Q: The target is a head-tail connector protein from Anaerotignum faecicola: MQKVVILMKLREVSAENLIRFAKIDDADEEPEVIEAIIEAGRKFVLSQTGLELEETDDKPDLAVAMLMVCADMYDNRSYETATGKAPSVNLAAQAIINQYCRNIL

The starting design is an 86-residue minibinder: SNFNFLFSRELFLELAQFLVNFMIPGSYRFLQKLMRGMMGGDEEAFREAKRDFEEMLREYEEEFREDGEEDAFREFVRFYERIFRR

Co-folded model of the target and the binder:
Amino acid sequence: MQKVVILMKLREVSAENLIRFAKIDDADEEPEVIEAIIEAGRKFVLSQTGLELEETDDKPDLAVAMLMVCADMYDNRSYETATGKAPSVNLAAQAIINQYCRNIL
Amino acid sequence: SNFNFLFSRELFLELAQFLVNFMIPGSYRFLQKLMRGMMGGDEEAFREAKRDFEEMLREYEEEFREDGEEDAFREFVRFYERIFRR
Repeated sequence: MQKVVILMKLREVSAENLIRFAKIDDADEEPEVIEAIIEAGRKFVLSQTGLELEETDDKPDLAVAMLMVCADMYDNRSYETATGKAPSVNLAAQAIINQYCRNIL
Repeated sequence: SNFNFLFSRELFLELAQFLVNFMIPGSYRFLQKLMRGMMGGDEEAFREAKRDFEEMLREYEEEFREDGEEDAFREFVRFYERIFRR
């Protein structure tokens, strides 16, 4: 029997997923920061798309977008000096979000 | 025309989804470098992303095989070929 790969839903994105995705080495020092980023990232995706959470269960691309946004929030939490180049991954996350964006009057 | 930009964006997003679906560690840093190289013209980032991808292919080949996911690993290799072997 062939193993079925289950795509991650937006509601399922966890702190563990983010830590692994971004290879966060110091996560146990400030675990509340990671959890706050997860909550903020999910709310950001929902706010930008205008979707209800239940409407995202069949849109696994949004889970990818959330992880990218969360990883970028983690990188920017210190506001350290960057090379002057904007994080390109935010553009990819925005492109995913825009595919599902609902027109709001 | 935006044809090549749209193709590169779609390829990048497909790879990003693949990496997330298999939860490959450190995918964010790799994707950051890859995007800067593919879309931003950062040749150093592109070379770094190539090395990272090659290391991931070596590091995870056995795990994919042991899990019965050889078709998925071949797709992973095809992403590398489509991005770096033009």

How does it sit on the target?

A: It uses its first two helices and the loop between them. On binder helix 1, F12 and L13 rest against target A92, Q17 hydrogen-bonds to target D61, and V20 meets target F21, V64 and L67. The loop and the start of helix 2 make backbone hydrogen bonds with target R20 and F21. Binder Y28 lies among target F21, A22, A71, D72 and V89, while binder R29 forms a salt bridge with target D75. All structures and binding outcomes here are computed, not measured.

Q: What happens in the first trial, with the binder replacements R9F and M35F?

A: Predicted binding is improved, and this design becomes the baseline. On helix 1, R9 only grazes target A95, whereas F9 lies against target A95, I96 and Q99. On helix 2, F35 keeps methionine's contact with target A92 and adds target L91. Aromatic rings plausibly suit this largely nonpolar target helix, though neither replacement can be credited alone.

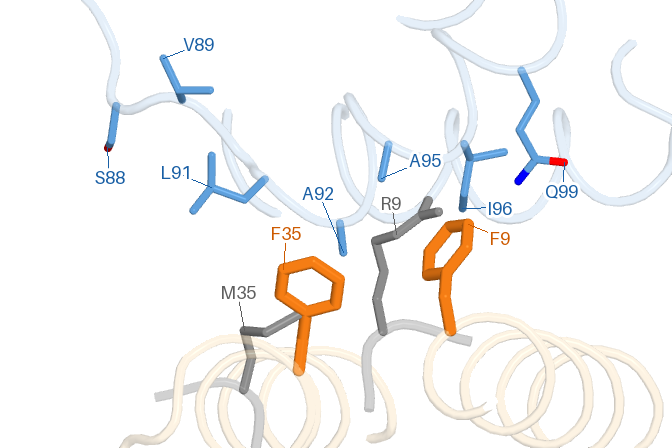
Binder M35F and R9F near target L91, A92, A95, I96 and Q99, with old side chains gray, new ones orange and target residues blue. Throughout, dashed lines are the polar contacts of just the one model drawn; the text goes by what most predictions agree on, which may be fewer bonds.

Q: With F9 and F35 carried forward, what about Q17V, R29M and F35K?

A: Predicted binding is reduced. V17 touches target P60 and D61 but cannot make glutamine's hydrogen bond to the latter. Uncharged M29 gives up the salt bridge to target D75, and K35 loses target L91. Both polar pairing and nonpolar coverage suffer, and either may matter.

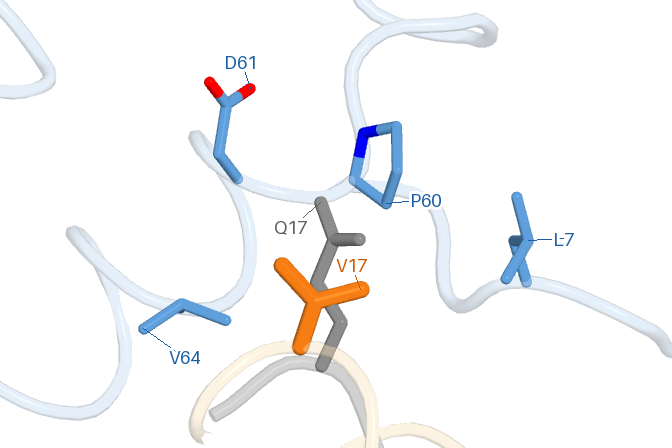
Binder Q17V beside target L7, P60, D61 and V64.

Q: How do Y28K, R29K and E69L fare?

A: They are inferior to the baseline by the score. There, Y28 covers target M68 and hydrogen-bonds to target D72. K28 does neither and pairs with target D75, while K29 has no lasting contact. L69, in a later loop, reaches target Q2. The relocated salt bridge seems a poor substitute for what tyrosine and arginine provide together.

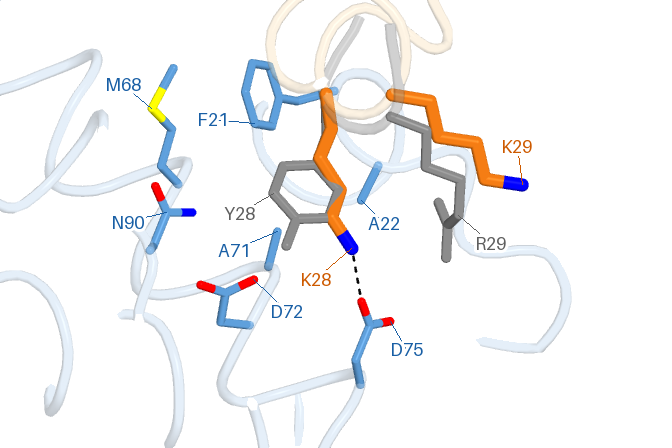
Binder Y28K and R29K with target F21, M68, D72 and D75.

Q: And L13I, F35I and D71N?

A: This trial gives a predicted loss. I13 touches target I96 as leucine does, and binder position 71, on helix 4, stays off the interface. The shorter I35 keeps target A92 but misses L91, and binder F9 loses target I96. Thinner coverage of that helix is a likely cause.

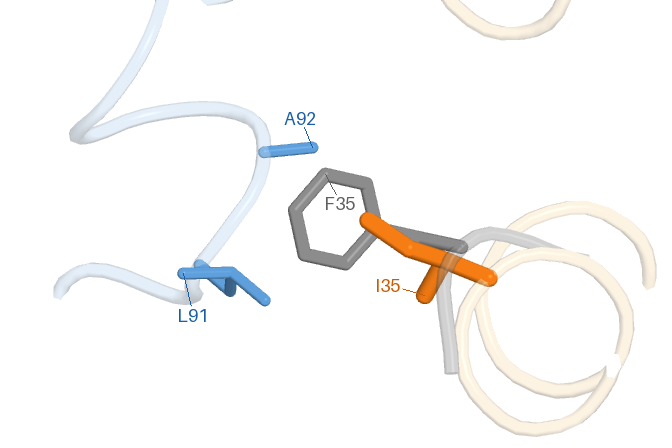
Binder F35I next to target L91 and A92.

Q: What comes of F9W, S27D and R29E?

A: They reduce predicted binding. W9 keeps phenylalanine's partners and adds a hydrogen bond to target Q99, while D27 preserves serine's contacts with target F21. E29, however, loses the salt bridge, and binder Y28 loses its hydrogen bond to target D72. Added negative charge probably suits this acidic patch poorly, which leaves tryptophan's own effect unclear.

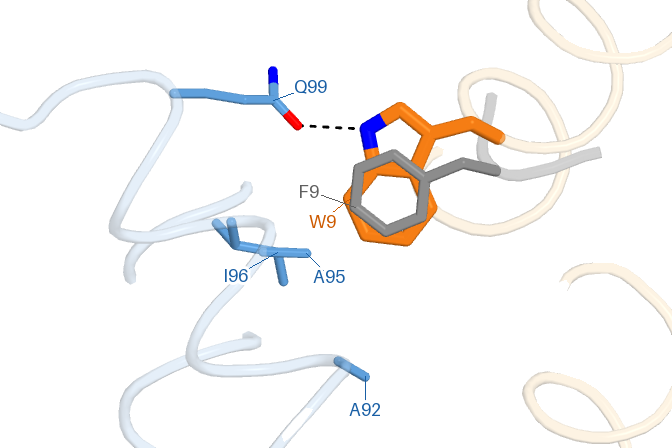
Binder F9W among target A92, A95, I96 and Q99.

Q: What about F9V with L31Q?

A: The predicted loss is large, and no reliable bound arrangement emerges. In the baseline, F9 spans target A95, I96 and Q99, and L31 on helix 2 rests on target F21 and M68. Shrinking one and making the other polar could weaken both hydrophobic patches, but there are no new contacts to confirm it.

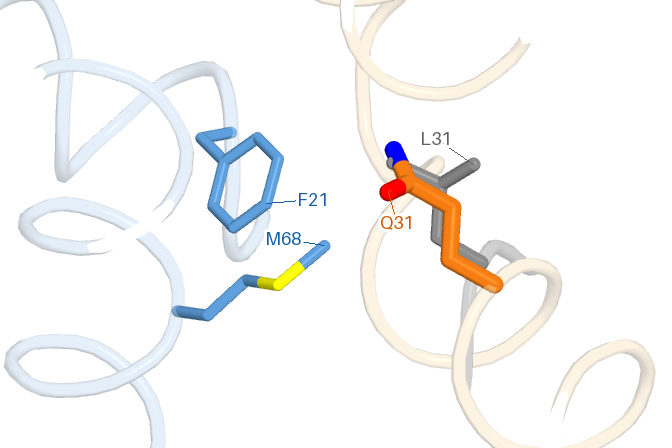
Binder L31Q with target F21 and M68.

Q: How does the trial of F9L, F12G and S27N turn out?

A: It is far inferior by the score, and the binder cannot be placed with confidence. G12 removes the ring that meets target A92, L9 offers less surface than phenylalanine, and N27 alters a residue bonded through its backbone to target F21. Poorer packing along helix 1 is a reasonable guess.

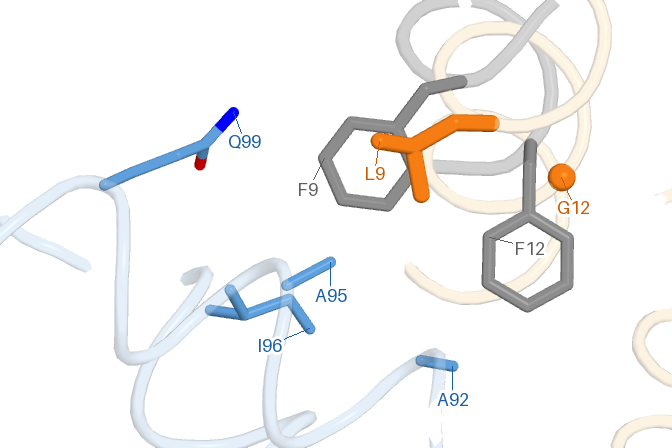
Binder F9L and F12G near target A92, A95, I96 and Q99.

Q: What do L13M, I24T and R29A do?

A: Predicted binding is reduced. M13 extends beyond target I96 to D61 and V64, and loop residue T24 skims target R20 as isoleucine does. A29 loses both the salt bridge to target D75 and a hydrogen bond to the backbone of target A22. Those losses may outweigh the wider contact on helix 1.

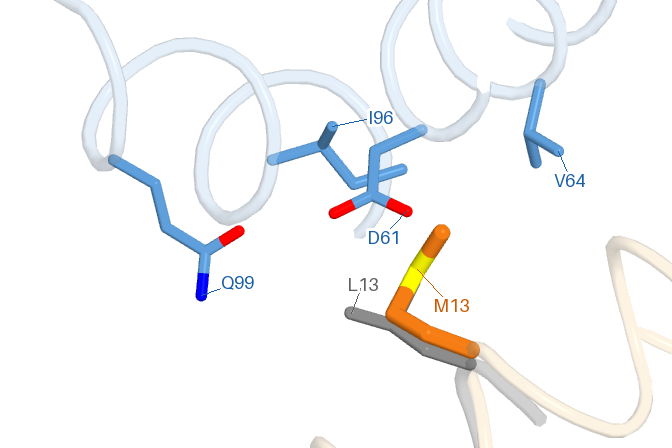
Binder L13M with target D61, V64, I96 and Q99.

Q: And A16I, N21F and R29K?

A: They bring a large predicted loss. On helix 1, A16 hardly reaches target V64, whereas I16 presses against target V64 and M68. Binder position 21 switches from target L7 to V5. K29 retains the salt bridge but not the bond to target A22, and binder V20 loses target M8. These contacts do not clearly explain so large a drop.

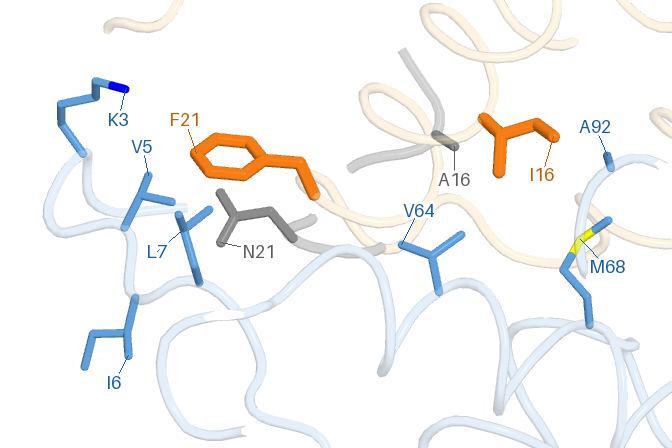
Binder N21F and A16I near target V5, L7, V64 and M68.

Q: What if A16I comes with V20T instead?

A: Predicted binding is again greatly reduced. I16 meets target M68, while T20 gives up valine's contacts with target M8, F21 and L67 for V64, and the binder shifts position. Threonine's hydroxyl may be unwelcome in that hydrophobic patch. Isoleucine may also crowd the interface, which would fit both trials containing it.

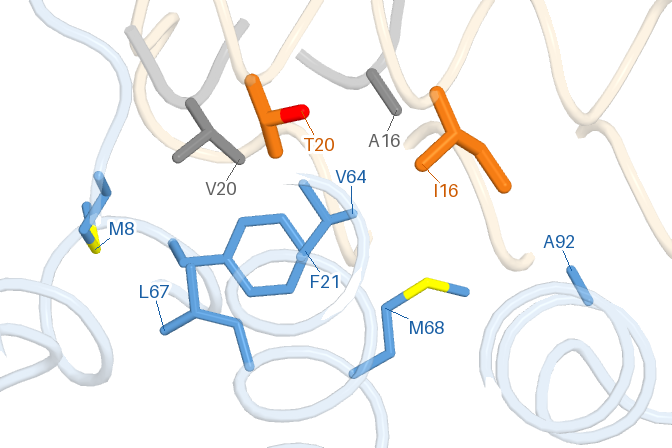
Binder V20T and A16I with target M8, F21, V64, L67 and M68.

Q: How do G26L, Y28R and D71Y compare with the baseline?

A: They are inferior by the score. L26 leans on target F21 but loses glycine's backbone bond to target R20. R28 abandons tyrosine's contacts and takes target D75 from binder R29, while binder S27 lets go of target F21. Y71 reaches target K3, apparently without offsetting the disruption at the start of helix 2.

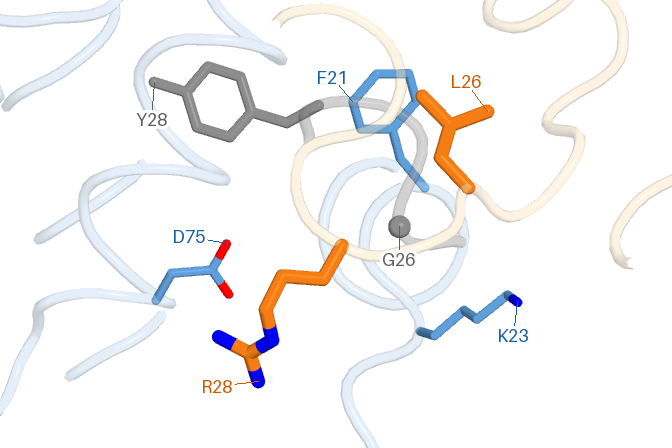
Binder Y28R and G26L near target F21, K23 and D75, with the old binder laid onto the new pose.

Q: What about F12Q, Y28R and E69Q?

A: The result is a large predicted loss. Q12 loses the contact with target A92, and Q69 finds no stable partner. R28 forms salt bridges with target D72 and D75 but leaves target A22 and M68, and binder R29 loses its own bridge. New charge pairs seem unable to replace the aromatic packing.

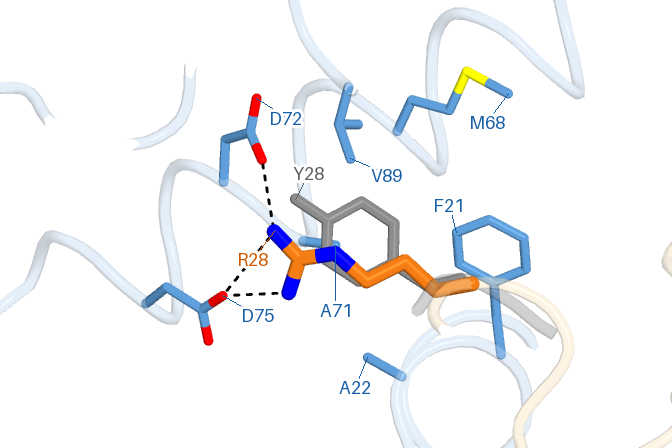
Binder Y28R among target F21, M68, A71, D72 and D75.

Q: What follows from L13I, Q17Y and M23A?

A: Predicted binding is reduced. I13 still meets target I96, and Y17 exchanges the hydrogen bond to target D61 for contact with target P60 and V64. In the loop, A23 keeps its backbone bond to target R20 but lacks methionine's reach across target N17 and R20. Either change in contacts could contribute.

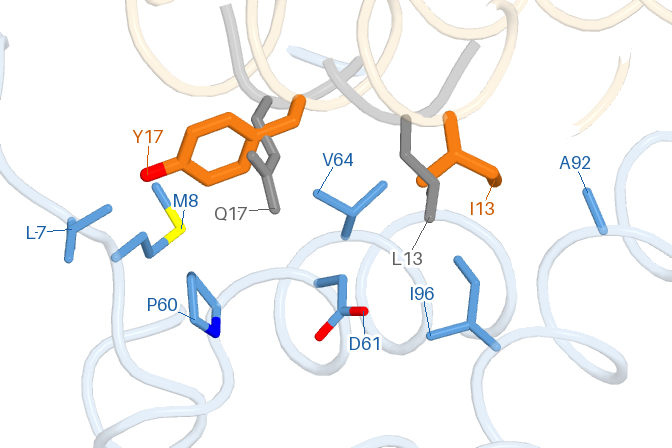
Binder Q17Y and L13I with target P60, D61, V64 and I96.

Q: And P25T, Y28K and F35A?

A: This combination is far inferior by the score. T25 gains contact with target K23, but K28 loses target M68 and D72 and replaces binder R29 at target D75. A35 leaves target L91 and A92, only brushing S88. The binder shifts, perhaps because helix 2 loses aromatic support in separate places.

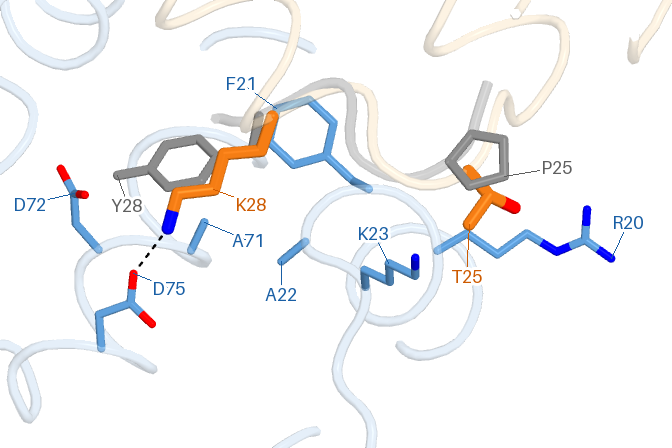
Binder Y28K and P25T beside target R20, F21, K23, D72 and D75.

Q: How does the design fare with G26D, Y28K and L31V?

A: Predicted binding is sharply reduced. D26 touches target K23 but loses the backbone bond to target F21. The shorter V31 also loses target F21, keeping only M68, and K28 again takes over binder R29's salt bridge. A looser hold around target F21 probably adds to the cost of removing tyrosine.

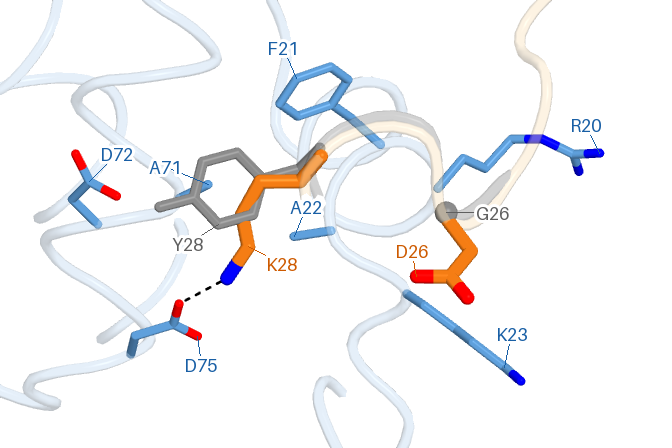
Binder Y28K and G26D near target R20, F21, K23 and D75.

Q: What happens with G26P, Y28K and F35Y?

A: There is a large predicted loss, with no trustworthy placement of the binder. Proline lacks glycine's backbone NH and flexibility, so it may disrupt the loop's bonds to target R20 and F21. K28 removes a ring, and Y35 adds a hydroxyl where phenylalanine meets target L91 and A92. Their effects cannot be separated.

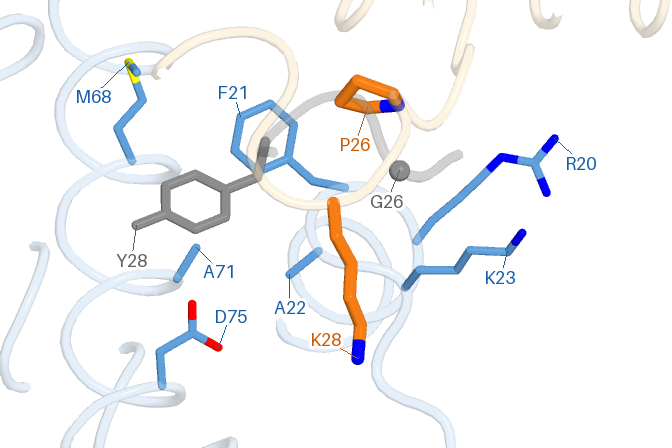
Binder Y28K and G26P near target R20, F21, M68 and D75, with the variant laid onto the earlier design's pose.

Q: What about F9R, M23A and Y28K?

A: Predicted binding is greatly reduced, and the bound arrangement is too uncertain to read. R9 restores the starting residue in place of the ring on target A95, I96 and Q99. A23 shortens the side chain lying across target R20, and K28 removes the tyrosine beside target F21. Losing packing in all these regions may be too much.

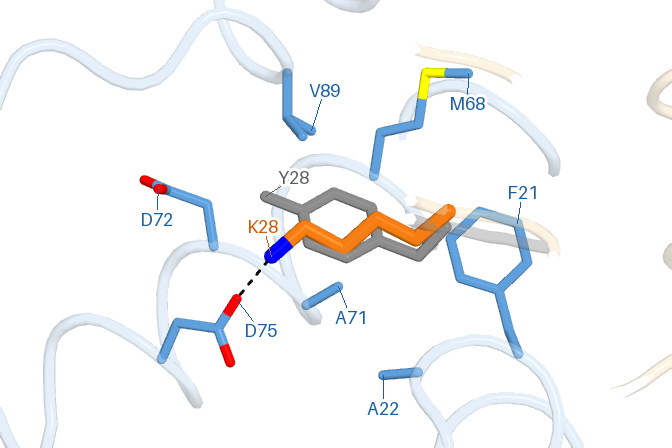
Binder Y28K with target F21, A22, M68, D72 and D75.

Q: And L13T, A16G and D71E?

A: They give a predicted gain and form the new baseline. T13 keeps the contact with target I96, G16 just grazes target V64 as alanine does, and E71 stays off the interface. Binder Q17 trades its hydrogen bond for packing against target P60 and D61, and binder M23 gains target E16. Smaller side chains may let helix 1 settle more comfortably, but the contacts do not establish the cause.

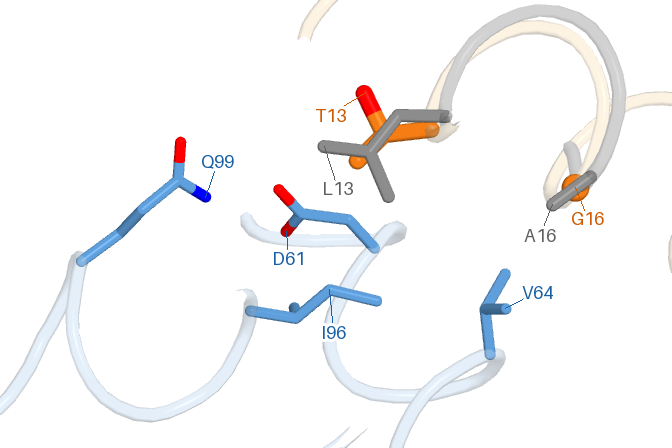
Binder L13T and A16G beside target D61, V64, I96 and Q99.

Q: Which design is best overall?

A: That last one, which carries R9F, L13T, A16G, M35F and D71E. It is far superior to the start by the score, and its interface is predicted with confidence.

Its sequence is: SNFNFLFSFELFTELGQFLVNFMIPGSYRFLQKLFRGMMGGDEEAFREAKRDFEEMLREYEEEFREDGEEEAFREFVRFYERIFRR

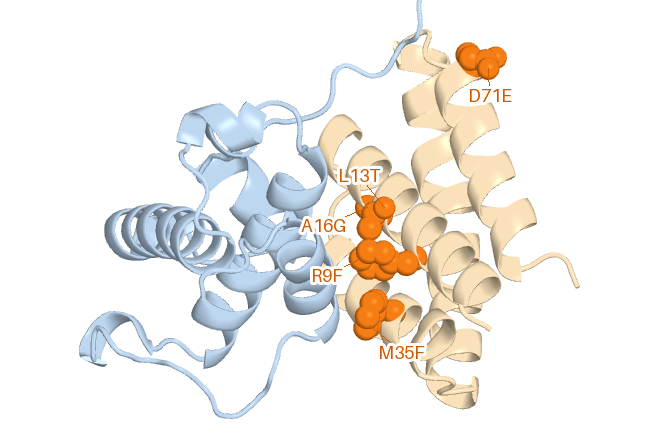
The whole final complex, with the target pale blue, the binder pale orange and side chains that differ from the start as orange spheres.

Q: So what does this target want from a binder?

A: The predictions favor hydrophobic coverage around a few well-placed polar bonds, although grouped replacements make each preference an inference. Phenylalanines at binder positions 9, 12 and 35 cover the target helix from L91 to Q99. Nonpolar binder V20 and L31 flank target F21, and the long binder M23 lies across target R20. Binder G26, S27 and Y28 bond to the target's backbone, with glycine the favored residue at 26.

At the acidic patch, the predictions favor tyrosine at binder position 28, which both covers target M68 and hydrogen-bonds to target D72, and arginine at 29 to pair with target D75. On helix 1, they favor glutamine at 17 and small residues at 13 and 16.

They disfavor a positive charge in place of binder Y28, replacing R29, adding bulk at position 16, and making the hydrophobic anchors smaller or more polar. Extra contacts elsewhere do not rescue predicted binding in any trial that gives up those anchors.